# A helical minibinder against a Lactobacillaceae GAF domain protein

The target, a GAF domain-containing protein from Lactobacillaceae: MTLAENANQRNYQHLVDQLYQTSDFDFVGVALQANQAPHQITWQYVAGNRGEQFRKIILRSGIGIAGLVVRTGKPFWNNALQNATYTDVLYTPIAQAECLTSAAAIPIVTTEFRLVTGVLLAGYRSTQTVSDQTISRLSHYLATF

The starting design, a 63-residue minibinder: SNMSEEELRELAQNFFDKYGQYYKDDPIEFFQFAYEVFKKYKLSEEQIDIVFDFFDEFLEANQ

The target site comprised a loop from R60 to G64, a helix bearing L68, V69, R71 and T72, the adjoining K74, P75 and F76, and a loop from D88 to Y91. Binder helix 2 lay against its largely nonpolar portion, while helix 3 offered acidic side chains to target R60 and R71. Below, residues numbered up to 56 belong to the binder, and higher numbers to the target.

All structures and binding outcomes here were computed, not measured. Each step made replacements in the best design so far, the incumbent, and was compared with it.

## Helix 2 and the patch around target L68

Step 1 combined I28A and F31Y. Binder I28 had rested on target L68, T72 and F76, and F31 on R71 and T72. Predicted affinity decreased, and no reliable pose emerged. Alanine probably left the nonpolar patch underfilled, although the tyrosine's part could not be separated.

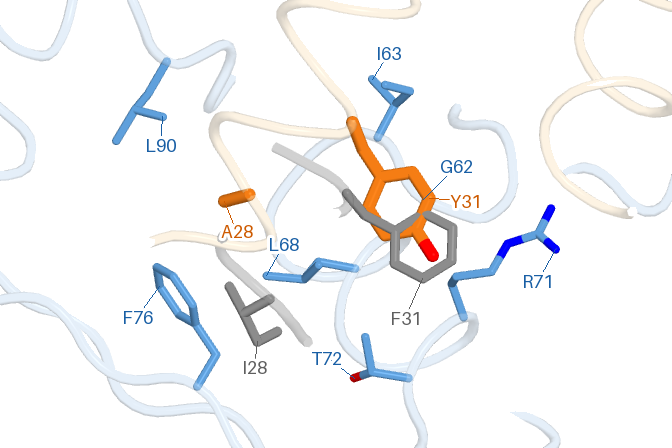
F31Y and I28A near target L68, R71, T72 and F76, with old side chains gray, new ones orange and target residues blue. The close-ups each come from a single predicted structure, whose polar contacts are dashed; only those that persist from model to model count as bonds in the text.

Step 2 made Q32F, where glutamine had touched L68 and L90, and D56Q, where aspartate had formed a salt bridge with R71. The pair was expected to reduce affinity greatly. The binding mode became uncertain, perhaps through crowding by the ring or loss of the charge.

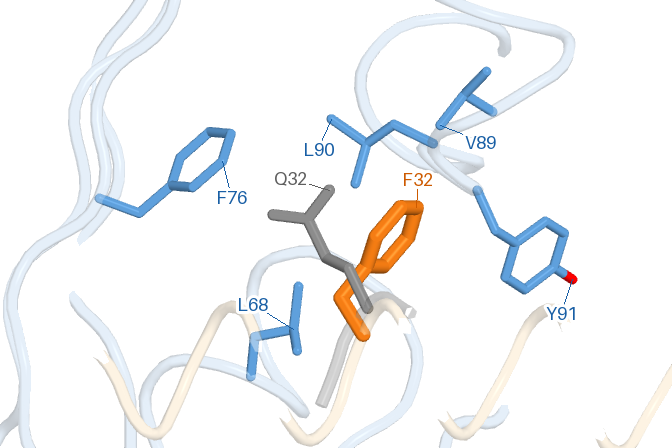
Q32F, laid onto the earlier pose, with target L68, L90 and Y91.

In step 3, I28K altered the contact with L68, T72 and F76, and D49N altered an aspartate bridging R60 and R71. Predicted affinity fell steeply, leaving no dependable model. Placing a charge on a greasy patch and removing one between arginines were both plausible costs.

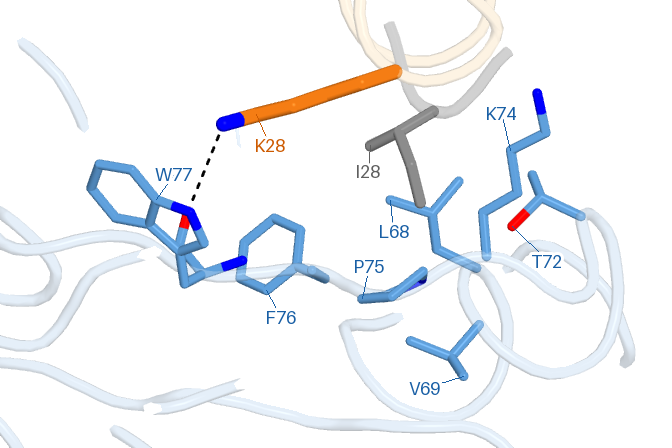
I28K with target L68, T72 and F76.

Step 4 brought together I28V on the same patch, V37I at a position without steady target contact, and E45L beside I63. Predicted affinity was essentially unchanged, so the incumbent stayed. Valine kept L68 and T72 but lost F76, and L45 only grazed the target. The pose shifted, with F31 reaching L68 and Q32 losing its contacts, so gains may have offset losses.

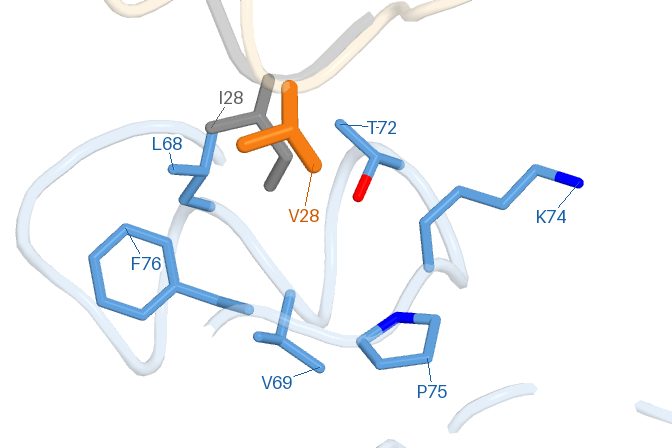
I28V with target L68, T72 and F76.

## The rim at target T72 and K74, and the arginines

Step 5 introduced P27T, D49E and D53N. Binder P27 had lain against T72 and K74, D49 had paired with both arginines, and D53 with R71. A large decrease in predicted affinity followed, with no trustworthy pose. Altered reach and charge near R71, or loss of the rigid proline, could have been responsible.

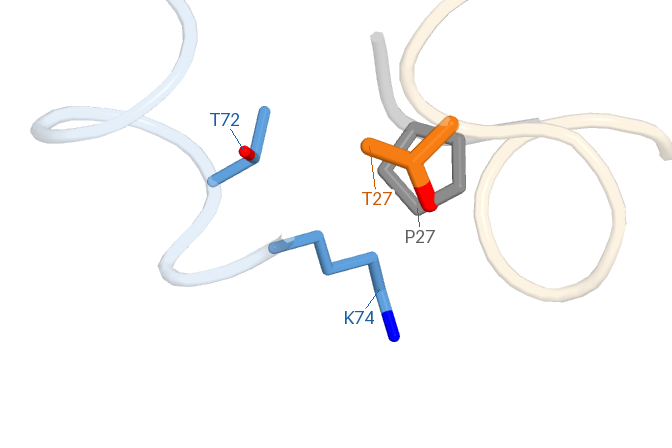
P27T with target T72 and K74.

Step 6 changed that proline with P27A, alongside Y41Q and F55L at positions lacking steady target contact. These were expected to reduce affinity. The complex could not be modelled reliably; alanine may have covered the rim less well, or the other replacements disturbed the binder's fold.

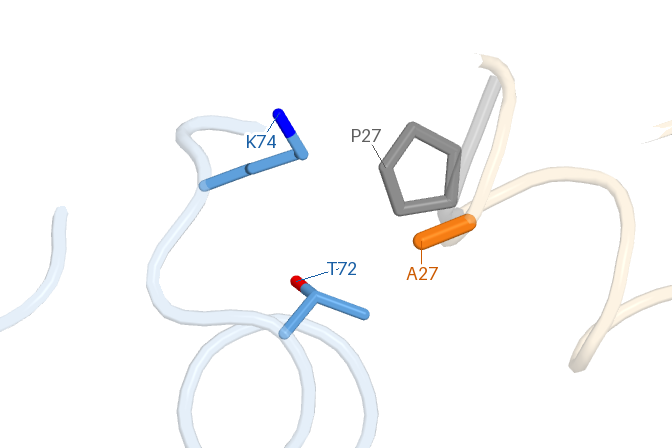
P27A with target T72 and K74.

Step 7 paired F52M with D56S. The F52 ring had lain on G62 and R71, and D56 had bridged to R71. Predicted affinity dropped sharply, and the binder found no clear placement. Arginine's flat, charged end suits both rings and carboxylates, and one of each had been removed.

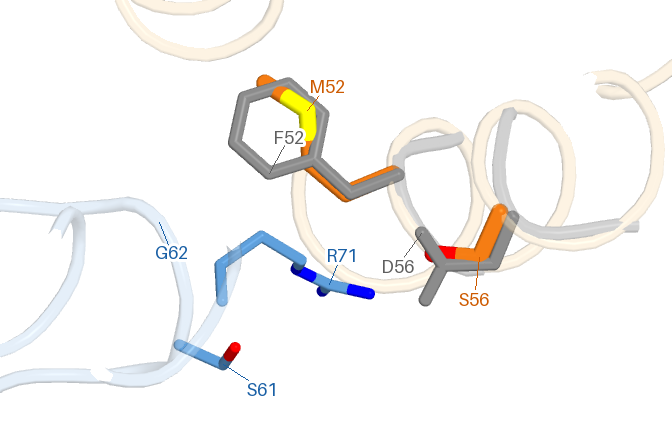
F52M and D56S, laid onto the earlier pose, with target G62 and R71.

Step 8 repeated F52M with D56E, again altering the contacts with G62 and R71. This too was expected to reduce affinity greatly, and the pose remained unresolved. Keeping the charge was insufficient, which suggested a need for the ring, although glutamate's extra length might also have mattered.

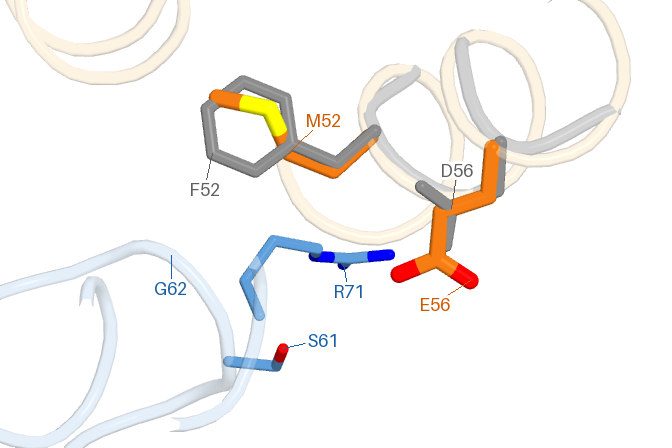
F52M and D56E, laid onto the earlier pose, with target G62 and R71.

## The contacts around target R71 and T72

Step 9 added hydroxyls through F31Y and F52Y, whose rings had touched R71 and T72, and G62 and R71, respectively. Predicted affinity increased, and this design became the incumbent. Both tyrosines kept those contacts and E36 reached V89, but D49 and D53 lost their salt bridges to R71. The contacts did not clearly explain the gain.

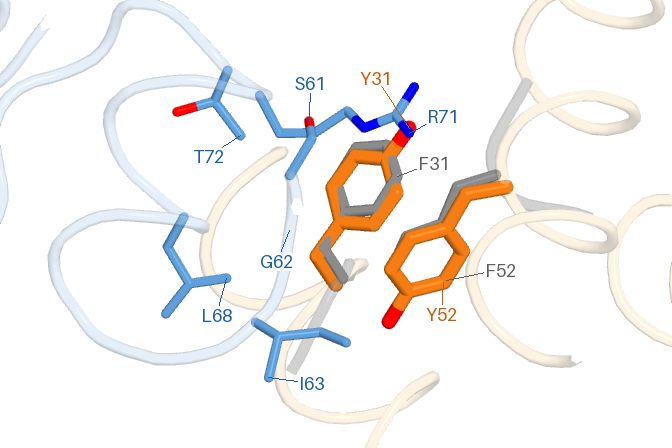
F31Y and F52Y with target G62, R71 and T72.

Step 10 made Y31F, against R71 and T72, and E46M, where glutamate had only brushed R60. Predicted affinity decreased markedly, although both positions kept their contacts. Loss of the hydroxyl, or of longer-range attraction to R60, might have accounted for it.

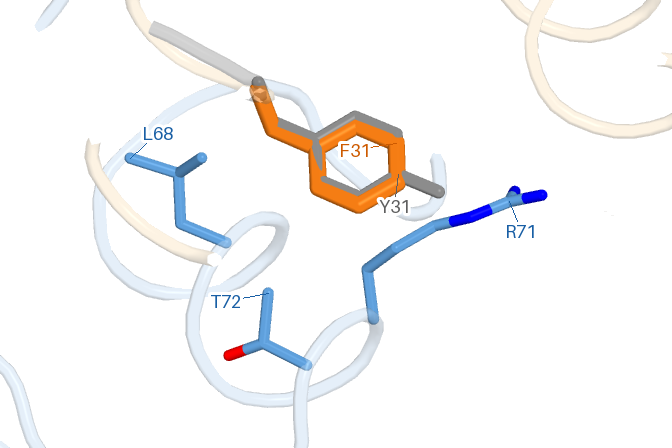
Y31F with target L68, R71 and T72.

Step 11 combined E46M, again near R60, with I28M, where isoleucine had touched L68, T72 and K74. The result was a large fall in predicted affinity. M28 reached V69 and F76, but both it and P27 lost T72. The shared E46M cast suspicion on the missing charge without isolating it.

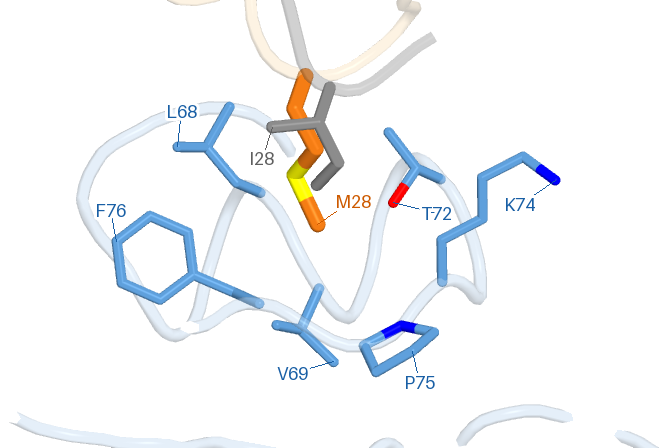
I28M with target L68, V69, T72, K74 and F76.

## The surface around target I63 and Y91

Step 12 made Y35V, E45L and Y52K. Binder Y35 had contacted I63 and Y91, E45 had touched I63, and Y52 had covered G62 and R71. The set was expected to reduce affinity severely and gave no credible pose. Removing the rings probably cost packing, and lysine may have repelled R71.

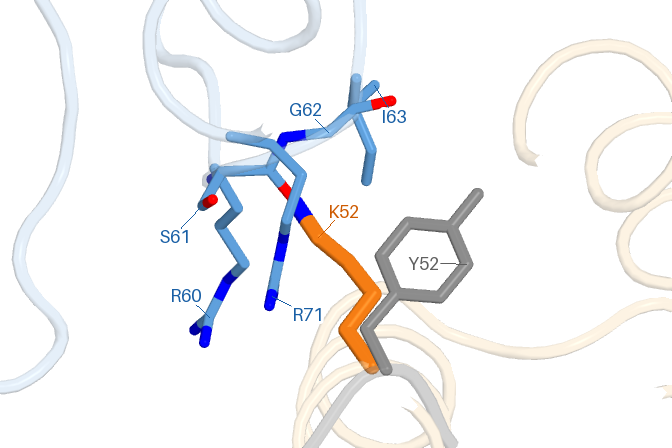
Y52K, laid onto the earlier pose, with target R60, G62 and R71.

Step 13 comprised K18E, in helix 1 without steady target contact, E45K against I63, and I48V at the fringe of I63. Predicted affinity decreased greatly, and the placement was uncertain. A positive charge near R60 was one possible cause.

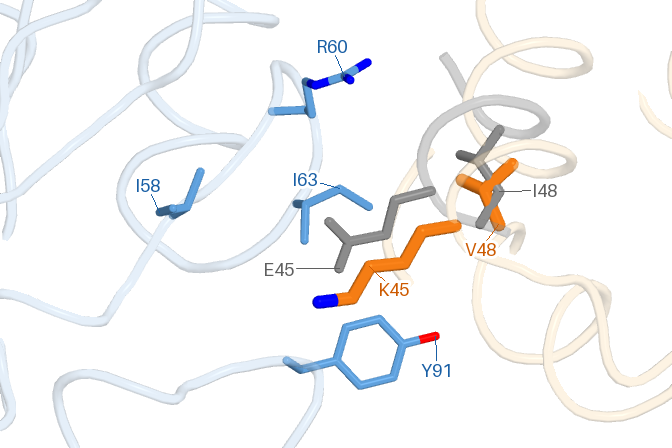
E45K and I48V with target R60, I63 and Y91.

Step 14 introduced Y35F against I63 and Y91, K39R at a position with no steady contact, and Y52F against G62 and R71. Together they were expected to enhance affinity, and all entered the incumbent. The rings kept their partners, R39 grazed Y91, and the F52 backbone hydrogen-bonded to R71. D49 and D53 regained their bridges to R71, suggesting that the Y52 hydroxyl had interfered with them.

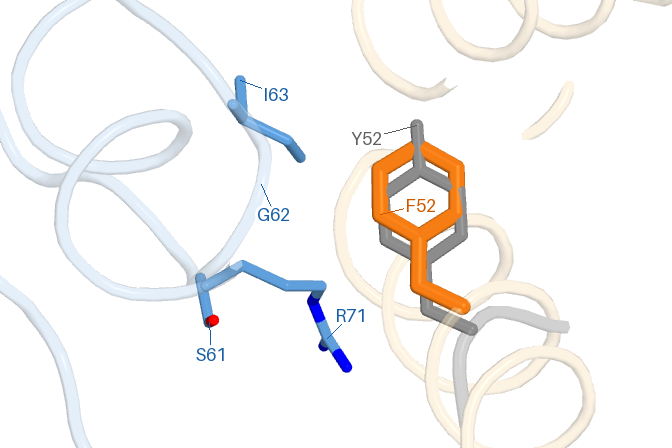
Y52F with target G62, I63 and R71.

Step 15 made Y31F, F35W and E45I. Y31 had touched R71 and T72, F35 had touched I63 and Y91, and E45 had lain on I63 while hydrogen-bonding to Y91. Predicted affinity declined. The pose shifted: W35 hydrogen-bonded to the G62 backbone and reached G64, L68 and Y86, while I45 met L90. However, Q32, E36 and E46 lost contacts, so the larger ring may have displaced its neighbors.

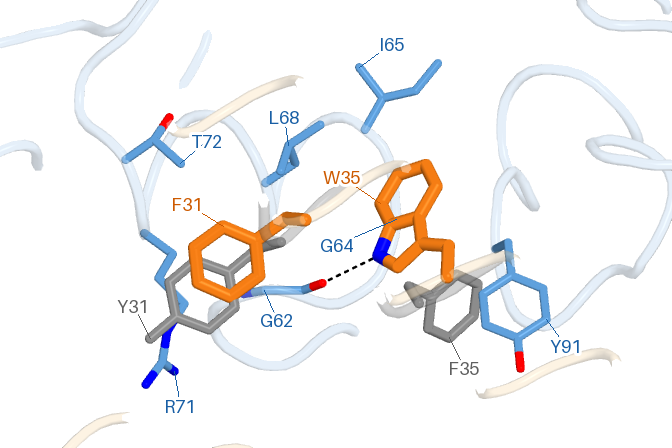
F35W and Y31F with target G62, L68, R71 and Y91, the old binder laid onto the new pose.

Step 16 applied I28L at L68, T72 and K74, E45M at I63 and Y91, and D56Q at the R71 salt bridge. Predicted affinity fell substantially, with no reliable complex. Neutralizing acids on helix 3 may have hurt, as may leucine's different branching.

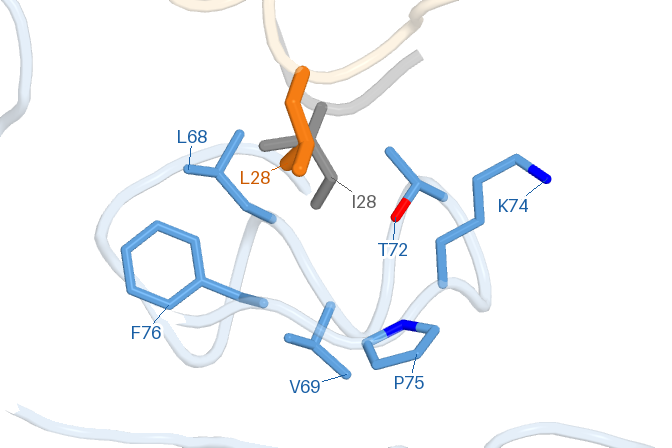
I28L with target L68, T72 and K74.

In step 17, F35L replaced the ring on I63 and Y91, and R39S shortened the side chain skimming Y91. These were expected to reduce affinity greatly. No pose was well defined, perhaps because the smaller residues left Y91 poorly covered.

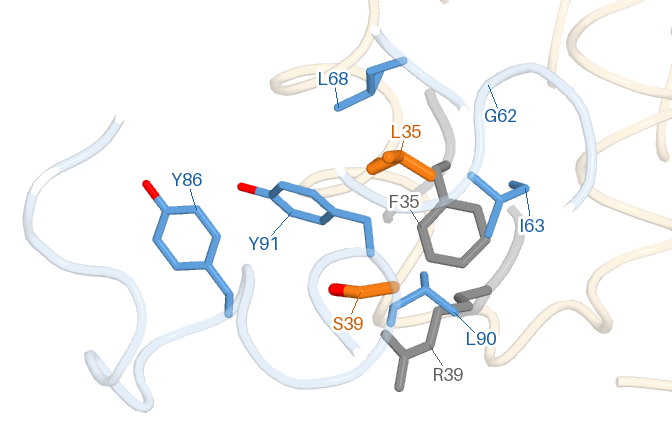
F35L and R39S with target I63, L90 and Y91.

Step 18 combined I28Y, D49A and F52D. I28 had touched L68, T72 and K74, D49 had bridged both arginines, and F52 had lain on G62 and R71. Predicted affinity decreased steeply, without a dependable pose. Crowding at 28, the lost salt bridges and the missing ring were all candidate causes.

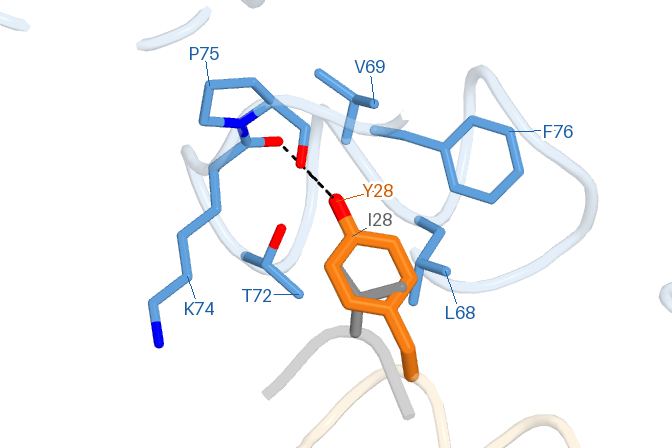
I28Y with target L68, T72, K74 and F76.

Step 19 paired E36P, where glutamate had rested on V89, with F55I, which had no steady target contact. Predicted affinity increased greatly, and both replacements were kept. P36 only brushed Y91 and I55 still made no steady contact. Elsewhere, Y31 reached L68, Q32 reached Y91 and F35 reached L90, while E45 lost its packing on I63, and E46 and D49 theirs on R60. Proline or altered internal packing may have reseated helix 2, but neither replacement was tested alone.

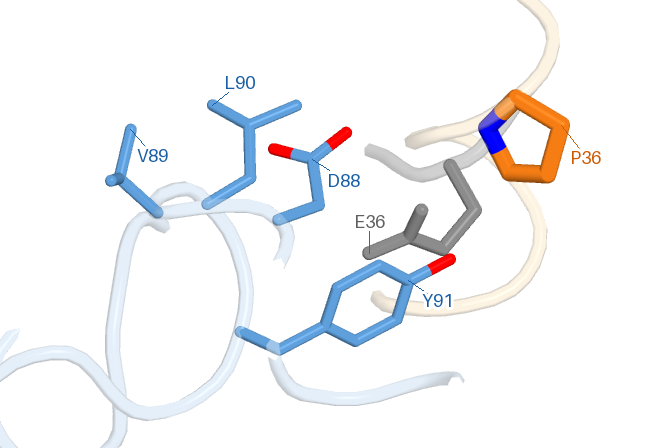
E36P with target D88, V89, L90 and Y91.

## What the target wants from a binder

The best design came from step 19 and carried F31Y, Y35F, E36P, K39R and F55I: SNMSEEELRELAQNFFDKYGQYYKDDPIEFYQFAFPVFRKYKLSEEQIDIVFDFIDEFLEANQ

Its interface was modelled with confidence, and its predicted affinity was far above that of the start.

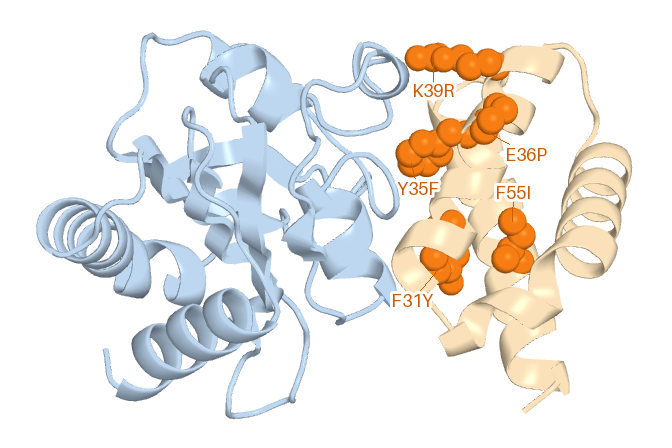
The final complex, target pale blue and binder pale orange, with side chains that differ from the start as orange spheres.

Because replacements always came in groups, preferences at single positions remained inferences. On binder helix 2, the predictions favored P27 against target T72 and K74, and a β-branched hydrophobe at 28, with isoleucine covering L68, T72 and F76. They favored Y31 over L68, R71 and T72, Q32 beside L68 and Y91, and F35 among I63, L68, L90 and Y91. R39 finished in a salt bridge with D88, and the P36 and I55 pair appeared to help indirectly.

On helix 3, the predictions favored F52 against G62, I63 and R71, surrounded by acids: E45, E46 and D49 for R60, and D53 and D56 for R71. They argued against removing the rings at 35 or 52, placing tiny, bulky or charged residues at 28, and neutralizing or reversing the charges facing the target's arginines, although E45L was tolerated in one combination.